Target, the ragulator complex protein LAMTOR5 homolog from Homosclerophorida: MEKELERQLDETMSQSGVVGLVCADSKGLCLGARGNGTAYAAAHITTLANKGRELAPYGSDPVIILESPGCNVLIKQQGGITLAVNKIP

Starting minibinder: KKKILKLIIIGKDFRIIITFYNDDDNDVVFKLLFRGGNRIYDISGKASDFLNKDVKEYFDIDDDKLKILKELIEFFLDADGYYLEIDFDDD

A model of the two together, with the target as the first chain:
């Protein structure tokens, strides 16, 4: 499990434009971080993902995008795991 | 200098876009566009007004959804942007 997660995080970091990532469990604890991603963000991305699901219609699995002038953050939650990917736009 | 942060929540048949920026008095202002099912909301105003005043007169929204929207706005106001801003170059 842990080796497979680390491999997937490394694969994600190799994608074009990706400069960082943070992965968190269902309690908002950091499972891993890369690049400019920080463990401090783990609780925040989990909170955002949870609130986004509560706003979404029943049965939706929303994608959350934070857009700013120098970086976009894409947040997705699957199976209680929240992943935030920092990308150059 | 204004900071602009856009929060986009996208799902199947569902989209919310919230844009946060500072006005001339440096107050946080938001613009919210909600499209989902048969519901469309297009709302804007100062975040402090939204949080501190009874806003149900202005839009017909489920109380549970309104609570979550207020929590999101509070989240961004309290965050000061740093934890998600990851040292962006915002010159």
């Amino acid at each position: 499990m842990e080796k497979e997660l680390e491999r997937q995080l490394d694969e994600t970091m190799s994608q074009s434009g990706v400069v960082g990532l943070v992965c968190a469990d269902s309690k908002g604890l950091c499972l891993g971080a890369r690049g400019n991603g920080t463990a401090y963000a783990a609780a925040h991305i989990t909170t955002l993902a949870n609130k986004g699901r509560e706003l979404a219609p029943y049965g939706s699995d929303p994608v959350i995008i934070l857009e700013s002038p120098g970086c976009n953050v894409l947040i997705k939650q699957q199976g209680g795991i929240t992943l935030a990917v920092n990308k150059i736009p | 200098k204004k900071k602009i942060l856009k929060l986009i929540i996208i799902g199947k048949d569902f989209r919310i876009i919230i844009t946060f920026y500072n006005d001339d008095d440096n107050d946080v202002v938001f613009k919210l566009l909600f499209r989902g099912g048969n519901r469309i909301y297009d709302i804007s105003g100062k975040a402090s007004d939204f949080l501190n005043k009874d806003v149900k007169e202005y839009f017909d929204i489920d109380d549970d959804k309104l609570k979550i929207l207020k929590e999101l706005i509070e989240f961004f106001l309290d965050a000061d942007g740093y934890y998600l801003e990851i040292d962006f170059d915002d010159d």

All structures and effects were computed, not measured by experiment.

## Mutant 1

Versus the starting design, I9L with I86Q was predicted to bind about equally well. On the binder's first strand, L9 kept isoleucine's hydrophobic packing against target G52 and I64, while target P62 met binder F14 instead. Loop residue Q86 only grazed the target. The starting design remained the current lead.

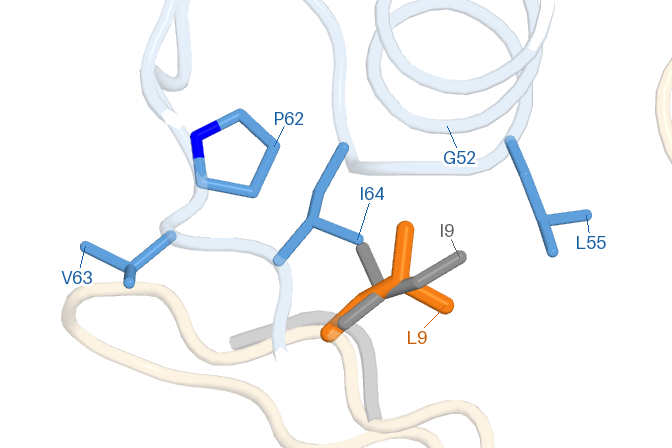
I9L, with the old side chain gray, the new one orange, and target G52, L55, P62, V63 and I64 blue. Only one of the repeated predictions is pictured each time, with dashes for its possible hydrogen bonds; only those that persist from model to model count as bonds in the text.

## Mutant 2

I68V, L84R and F88Y likely left modelled complex formation unaffected. On the binder's second helix, the smaller V68 still reached target K51, E54 and L55. Binder positions 84 and 88 let go of target L66 and S68, respectively, suggesting that those contacts were dispensable.

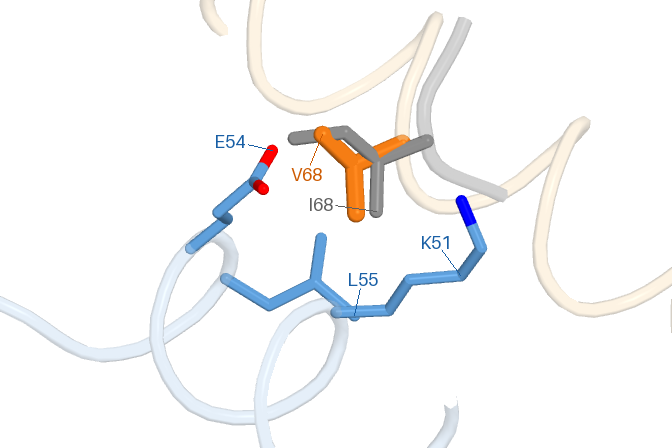
I68V beside target K51, E54 and L55.

## Mutant 3

Per the model, I9V, I10K and Y83D probably did not alter affinity. Binder V9 still lay against target G52 and I64. K10 retained the hydrogen bond to target V63, a backbone interaction that needs no particular side chain. D83 lost the tyrosine's packing against target H44.

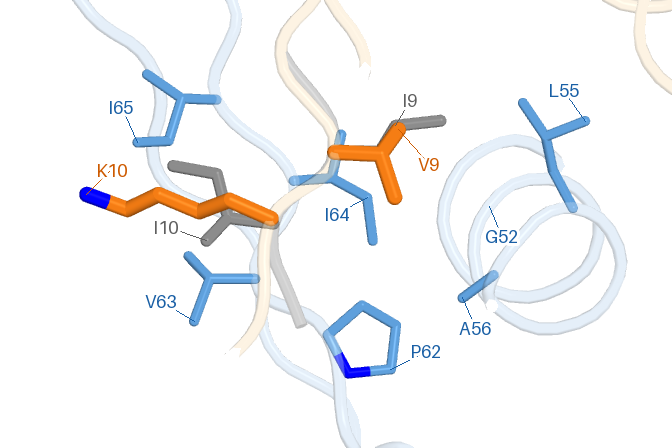
I9V and I10K near target G52, P62, V63 and I64.

## Mutant 4

Versus the current lead, the mutant carrying I4L, F34L and D89S was predicted to bind similarly. Binder loop positions 4 and 89 at most brushed the target, and strand position 34 had no lasting contact, so little interface chemistry changed.

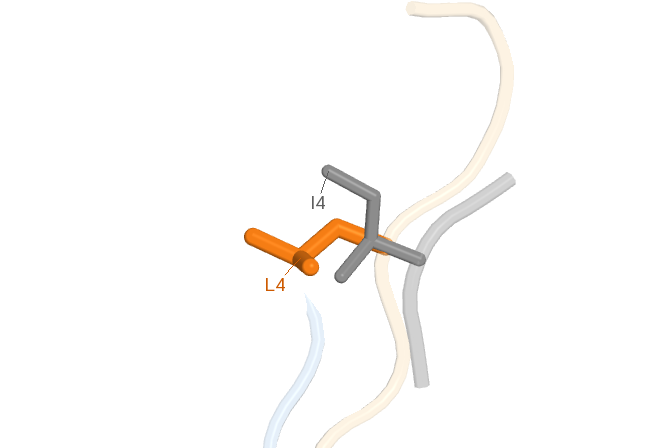
I4L, with no target residue close enough to draw.

## Mutant 5

N22K, L72I and D80K likely favored complex formation in the model, and this mutant became the current lead. On the second helix, I72 rested against target K51 and L55 as leucine had, and neither new lysine engaged the target. Binder L5 picked up target S68, while I9 and F76 lost target G52 and L48, respectively. These contacts did not explain the gain.

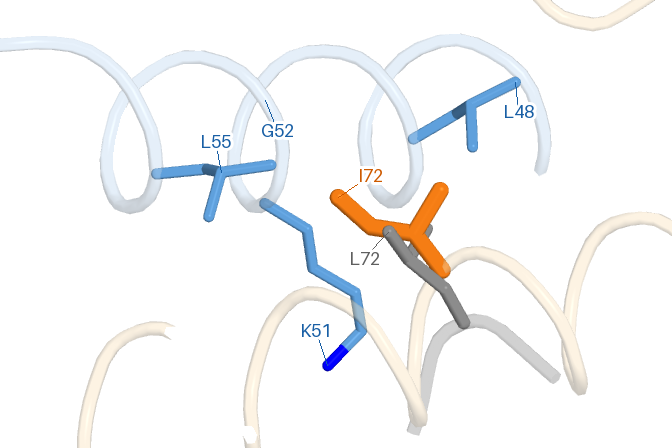
L72I among target L48, K51, G52 and L55.

## Mutant 6

Per the model, K6L, F14Y and E71D probably lowered affinity. Binder L6 kept the backbone bond to target E67, and D71 the salt bridge to target K51. On the second strand, Y14 hydrogen-bonded to the backbone of target G52 but left P57, and binder I8 lost its packing. A hydroxyl may have suited this nonpolar patch poorly, although F14Y was not tested alone.

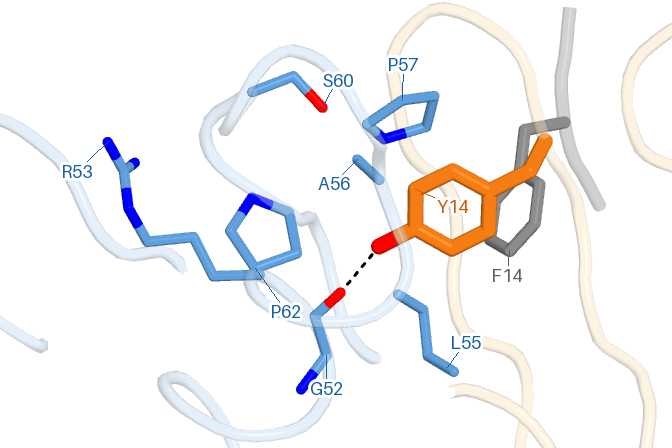
F14Y near target G52, L55, A56 and P57.

## Mutant 7

Versus the current lead, I4L with D87E was predicted to bind about as well. Both binder loop residues merely skimmed the target around S68 and P69, probably too lightly to matter. Neither substitution was kept.

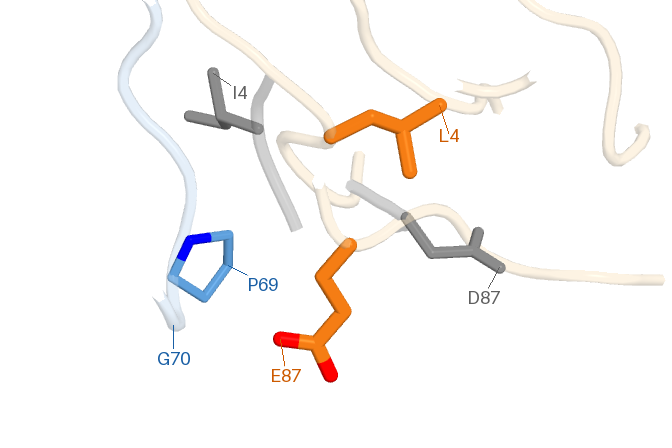
I4L and D87E near target P69 and G70, with the old binder laid onto the new pose.

## Mutant 8

L69D with D90E likely disfavored modelled complex formation by a wide margin. On the second helix, L69 had packed against target L55, whereas aspartate made no stable contact. The binder shifted, and its K65 lost a hydrogen bond to target E54. Since binder position 90 touched nothing on the target either way, placing a charge in a hydrophobic cluster was the likelier cause.

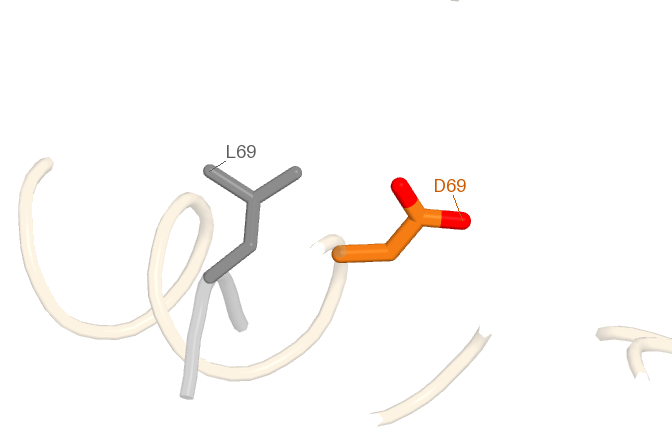
L69D, with the old binder laid onto the new pose and no target residue close enough to draw.

## Mutant 9

Per the model, I4L, D42P and K65T probably left affinity unchanged. Binder K65 had hydrogen-bonded to the backbone of target E54 and L55, but the shorter threonine hardly reached L55, so those bonds appeared inessential. Binder L4 and P42 lay off the interface.

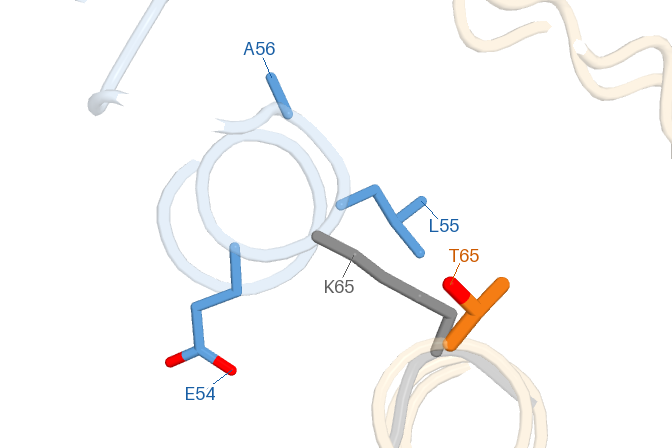
K65T beside target E54, L55 and A56.

## Mutant 10

Versus the current lead, the I4V, K6M and I9S mutant was predicted to bind far worse. Binder V4 stayed peripheral, but S9 traded packing against target P62 and I64 for a backbone bond to V63. The pose moved, breaking the backbone bonds from binder positions 6 and 8 to target E67 and I65. Leucine and valine had been tolerated at position 9, so small, polar serine may have removed a hydrophobic anchor.

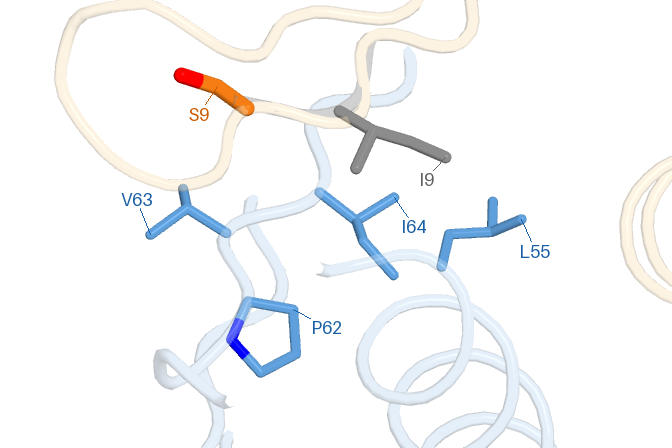
I9S near target L55, P62, V63 and I64.

## Mutant 11

K6L, L7Y, F14D and E71N were predicted to strongly disfavor complex formation. The binder's first strand slipped register, with positions 5, 7 and 9 replacing 6, 8 and 10 opposite target E67, I65 and V63. D14 abandoned the nonpolar patch at target L55, A56 and P57, and neutral N71 lost the salt bridge to target K51. Any of these changes could have contributed.

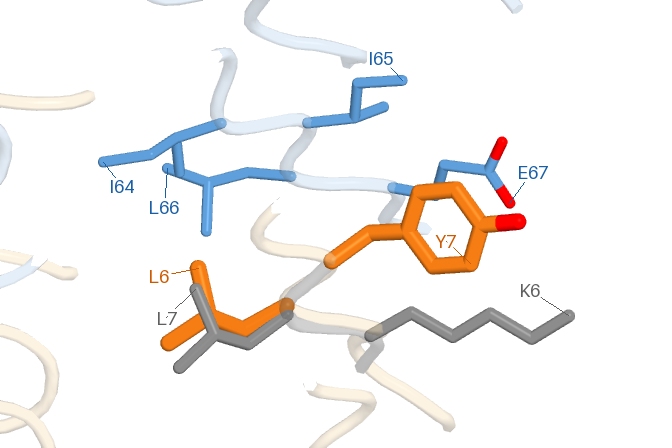
L7Y and K6L along target I64, I65, L66 and E67.

## Mutant 12

Per the model, L5M, F75I, L84V and D87N probably reduced affinity. On the second helix, the F75 ring had covered target H44, T47 and L48, whereas isoleucine reached only K51. Binder V84 kept target V73 but lost L66, and contacts at binder positions 5 and 87 were unchanged. Since L84R had been tolerated, losing the ring seemed the likelier cause.

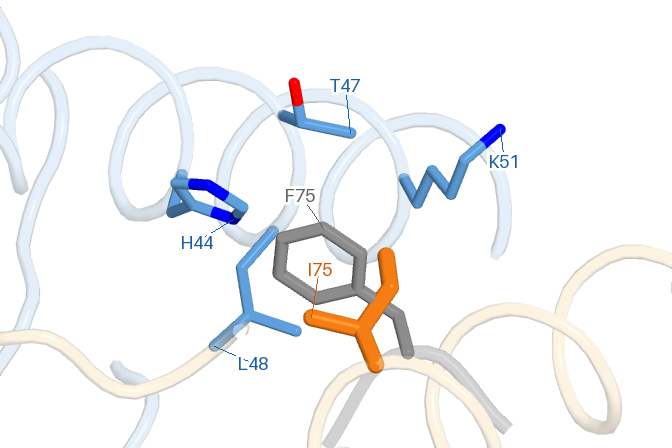
F75I beside target H44, T47, L48 and K51.

## Mutant 13

Versus the current lead, L7F with I9L was predicted to bind far better, and both were carried forward. Binder L7 had only grazed the target, but the larger F7 packed against its L48, I64 and L66. L9 added target G52 and L55 to P62 and I64, and binder K12 gained a backbone bond to target S60. The strand apparently filled the hydrophobic space between the target's helix and strand more fully. I9L had brought no gain in mutant 1, pointing to F7 or the combination.

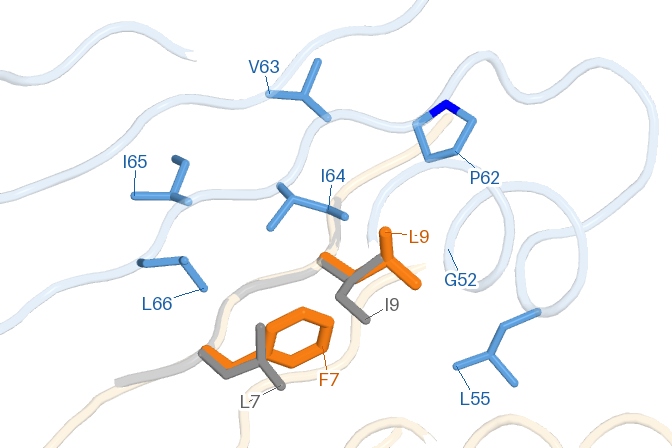
I9L and L7F against target G52, L55, P62, I64 and L66.

## Mutant 14

I68Y, L84I, E85G and D87E likely favored modelled complex formation, and all entered the current lead. Binder Y68 kept target K51 and E54, perhaps offering their long side chains a broader surface. On the third helix, I84 added target A41 to I45, a plausible nonpolar fit. Loop residues G85 and E87 made only glancing contact. No single substitution could be credited.

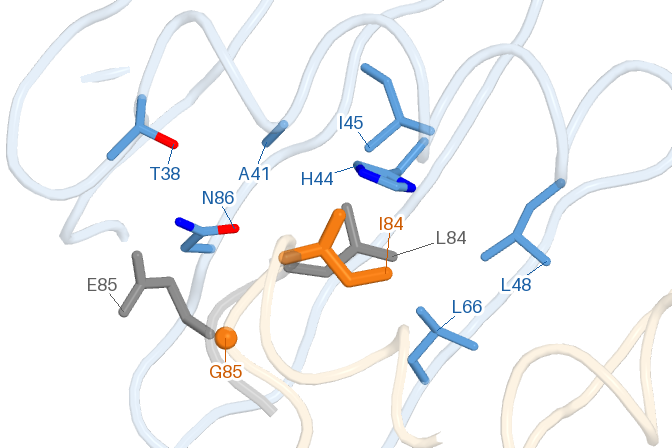
L84I and E85G near target T38, A41, H44 and I45.

## Mutant 15

Per the model, I8L, F14Y, I72V and Y83E probably lowered affinity sharply. Binder L8 preserved its contacts, but Y14 lost target L55, and V72 moved from target K51 to L48. E83 hydrogen-bonded to target H44 but gave up Y40, and binder K12 detached from target S60. F14Y had now appeared in two poorer mutants, whereas Y83D had been tolerated, casting suspicion on the added hydroxyl.

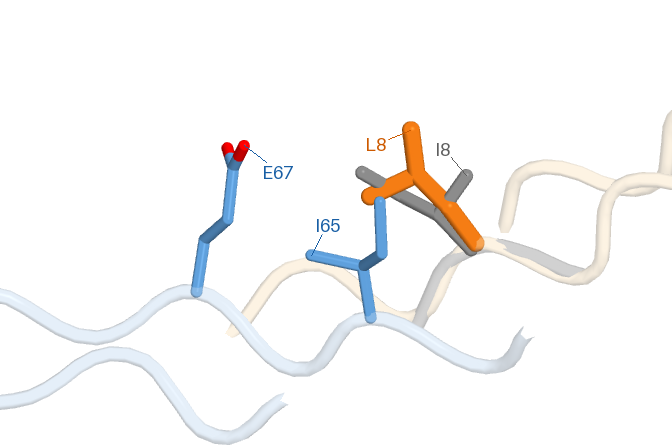
I8L beside target I65 and E67.

## Mutant 16

Versus the current lead, K12P with I73V was predicted to bind comparably and was not kept. Proline, which lacks an amide hydrogen and constrains the backbone, lost the bond to target S60, suggesting that this bond was optional. Binder position 73 stayed off the interface.

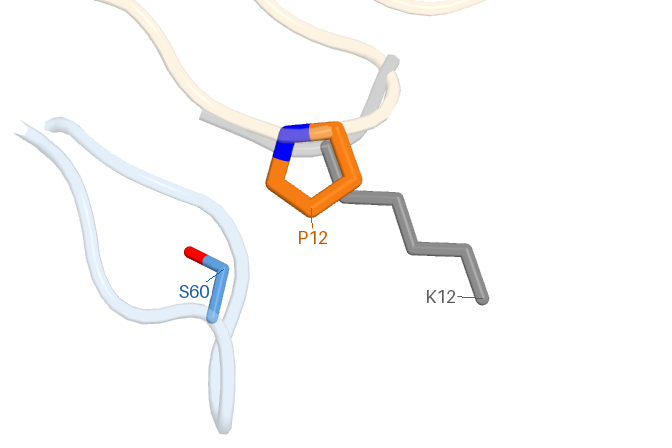
K12P beside target S60.

## Mutant 17

L5Y, K6Y, K12N and K65E likely disfavored complex formation greatly in the model. Binder Y5 added target P69 to S68, and Y6 stayed paired with target E67. N12 lost target S60, E65 lost the bonds to target E54 and L55, and F14 came off target L55. Similar losses at positions 12 and 65 had been tolerated separately, so their combination, repulsion between binder E65 and target E54, or the bulky tyrosines may have been responsible.

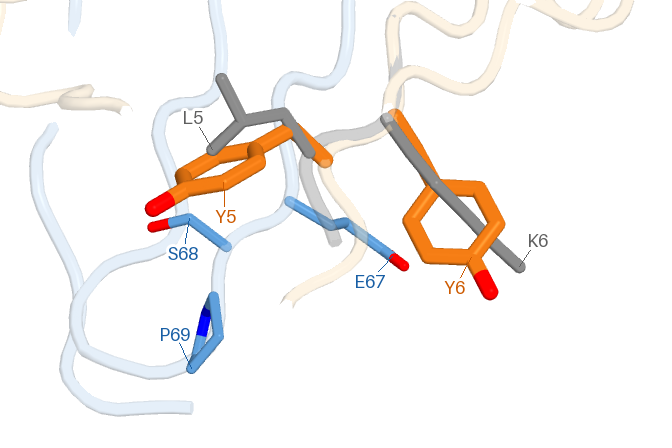
K6Y and L5Y near target E67, S68 and P69.

## Final design

Mutant 14 was the overall best and was predicted to bind far better than the start. It carried L7F, I9L, N22K, I68Y, L72I, D80K, L84I, E85G and D87E.

Final sequence: KKKILKFILIGKDFRIIITFYKDDDNDVVFKLLFRGGNRIYDISGKASDFLNKDVKEYFDIDDDKLKYLKEIIEFFLDAKGYYIGIEFDDD

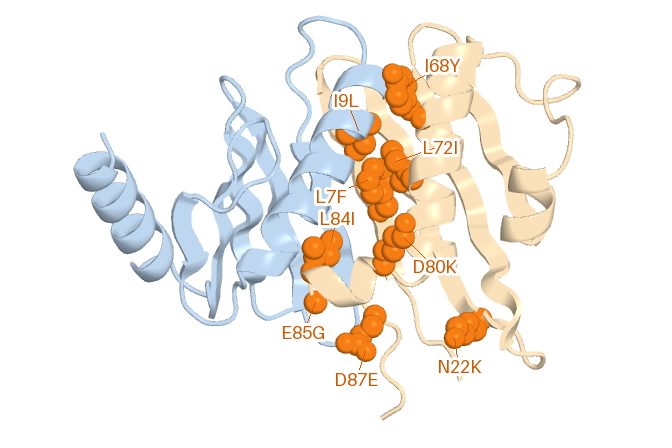
The final complex, with the target pale blue, the binder pale orange and the substituted side chains as orange spheres.

## What the predictions favored

The predictions favored a binder strand whose positions 6, 8 and 10 paired through the backbone with target E67, I65 and V63. Between them, aromatic F7 and aliphatic L9 covered the hydrophobic surface around target I64 and L66. Nonpolar F14 and L69 suited target L55, and the F75 ring suited target H44 and L48. The best design also placed acidic E71 and the Y68 ring against target K51, and nonpolar I84 against target A41 and I45.

Changes to avoid, inferred from mutants with several substitutions each, were polar residues at binder positions 9, 14 and 69, loss of the ring at 75, and anything that shifted the strand register. Every replacement of binder K6 also accompanied a poorer prediction, whereas the loops were generally tolerant. Overall, hydrophobic packing and strand pairing appeared to matter more than peripheral hydrogen bonds.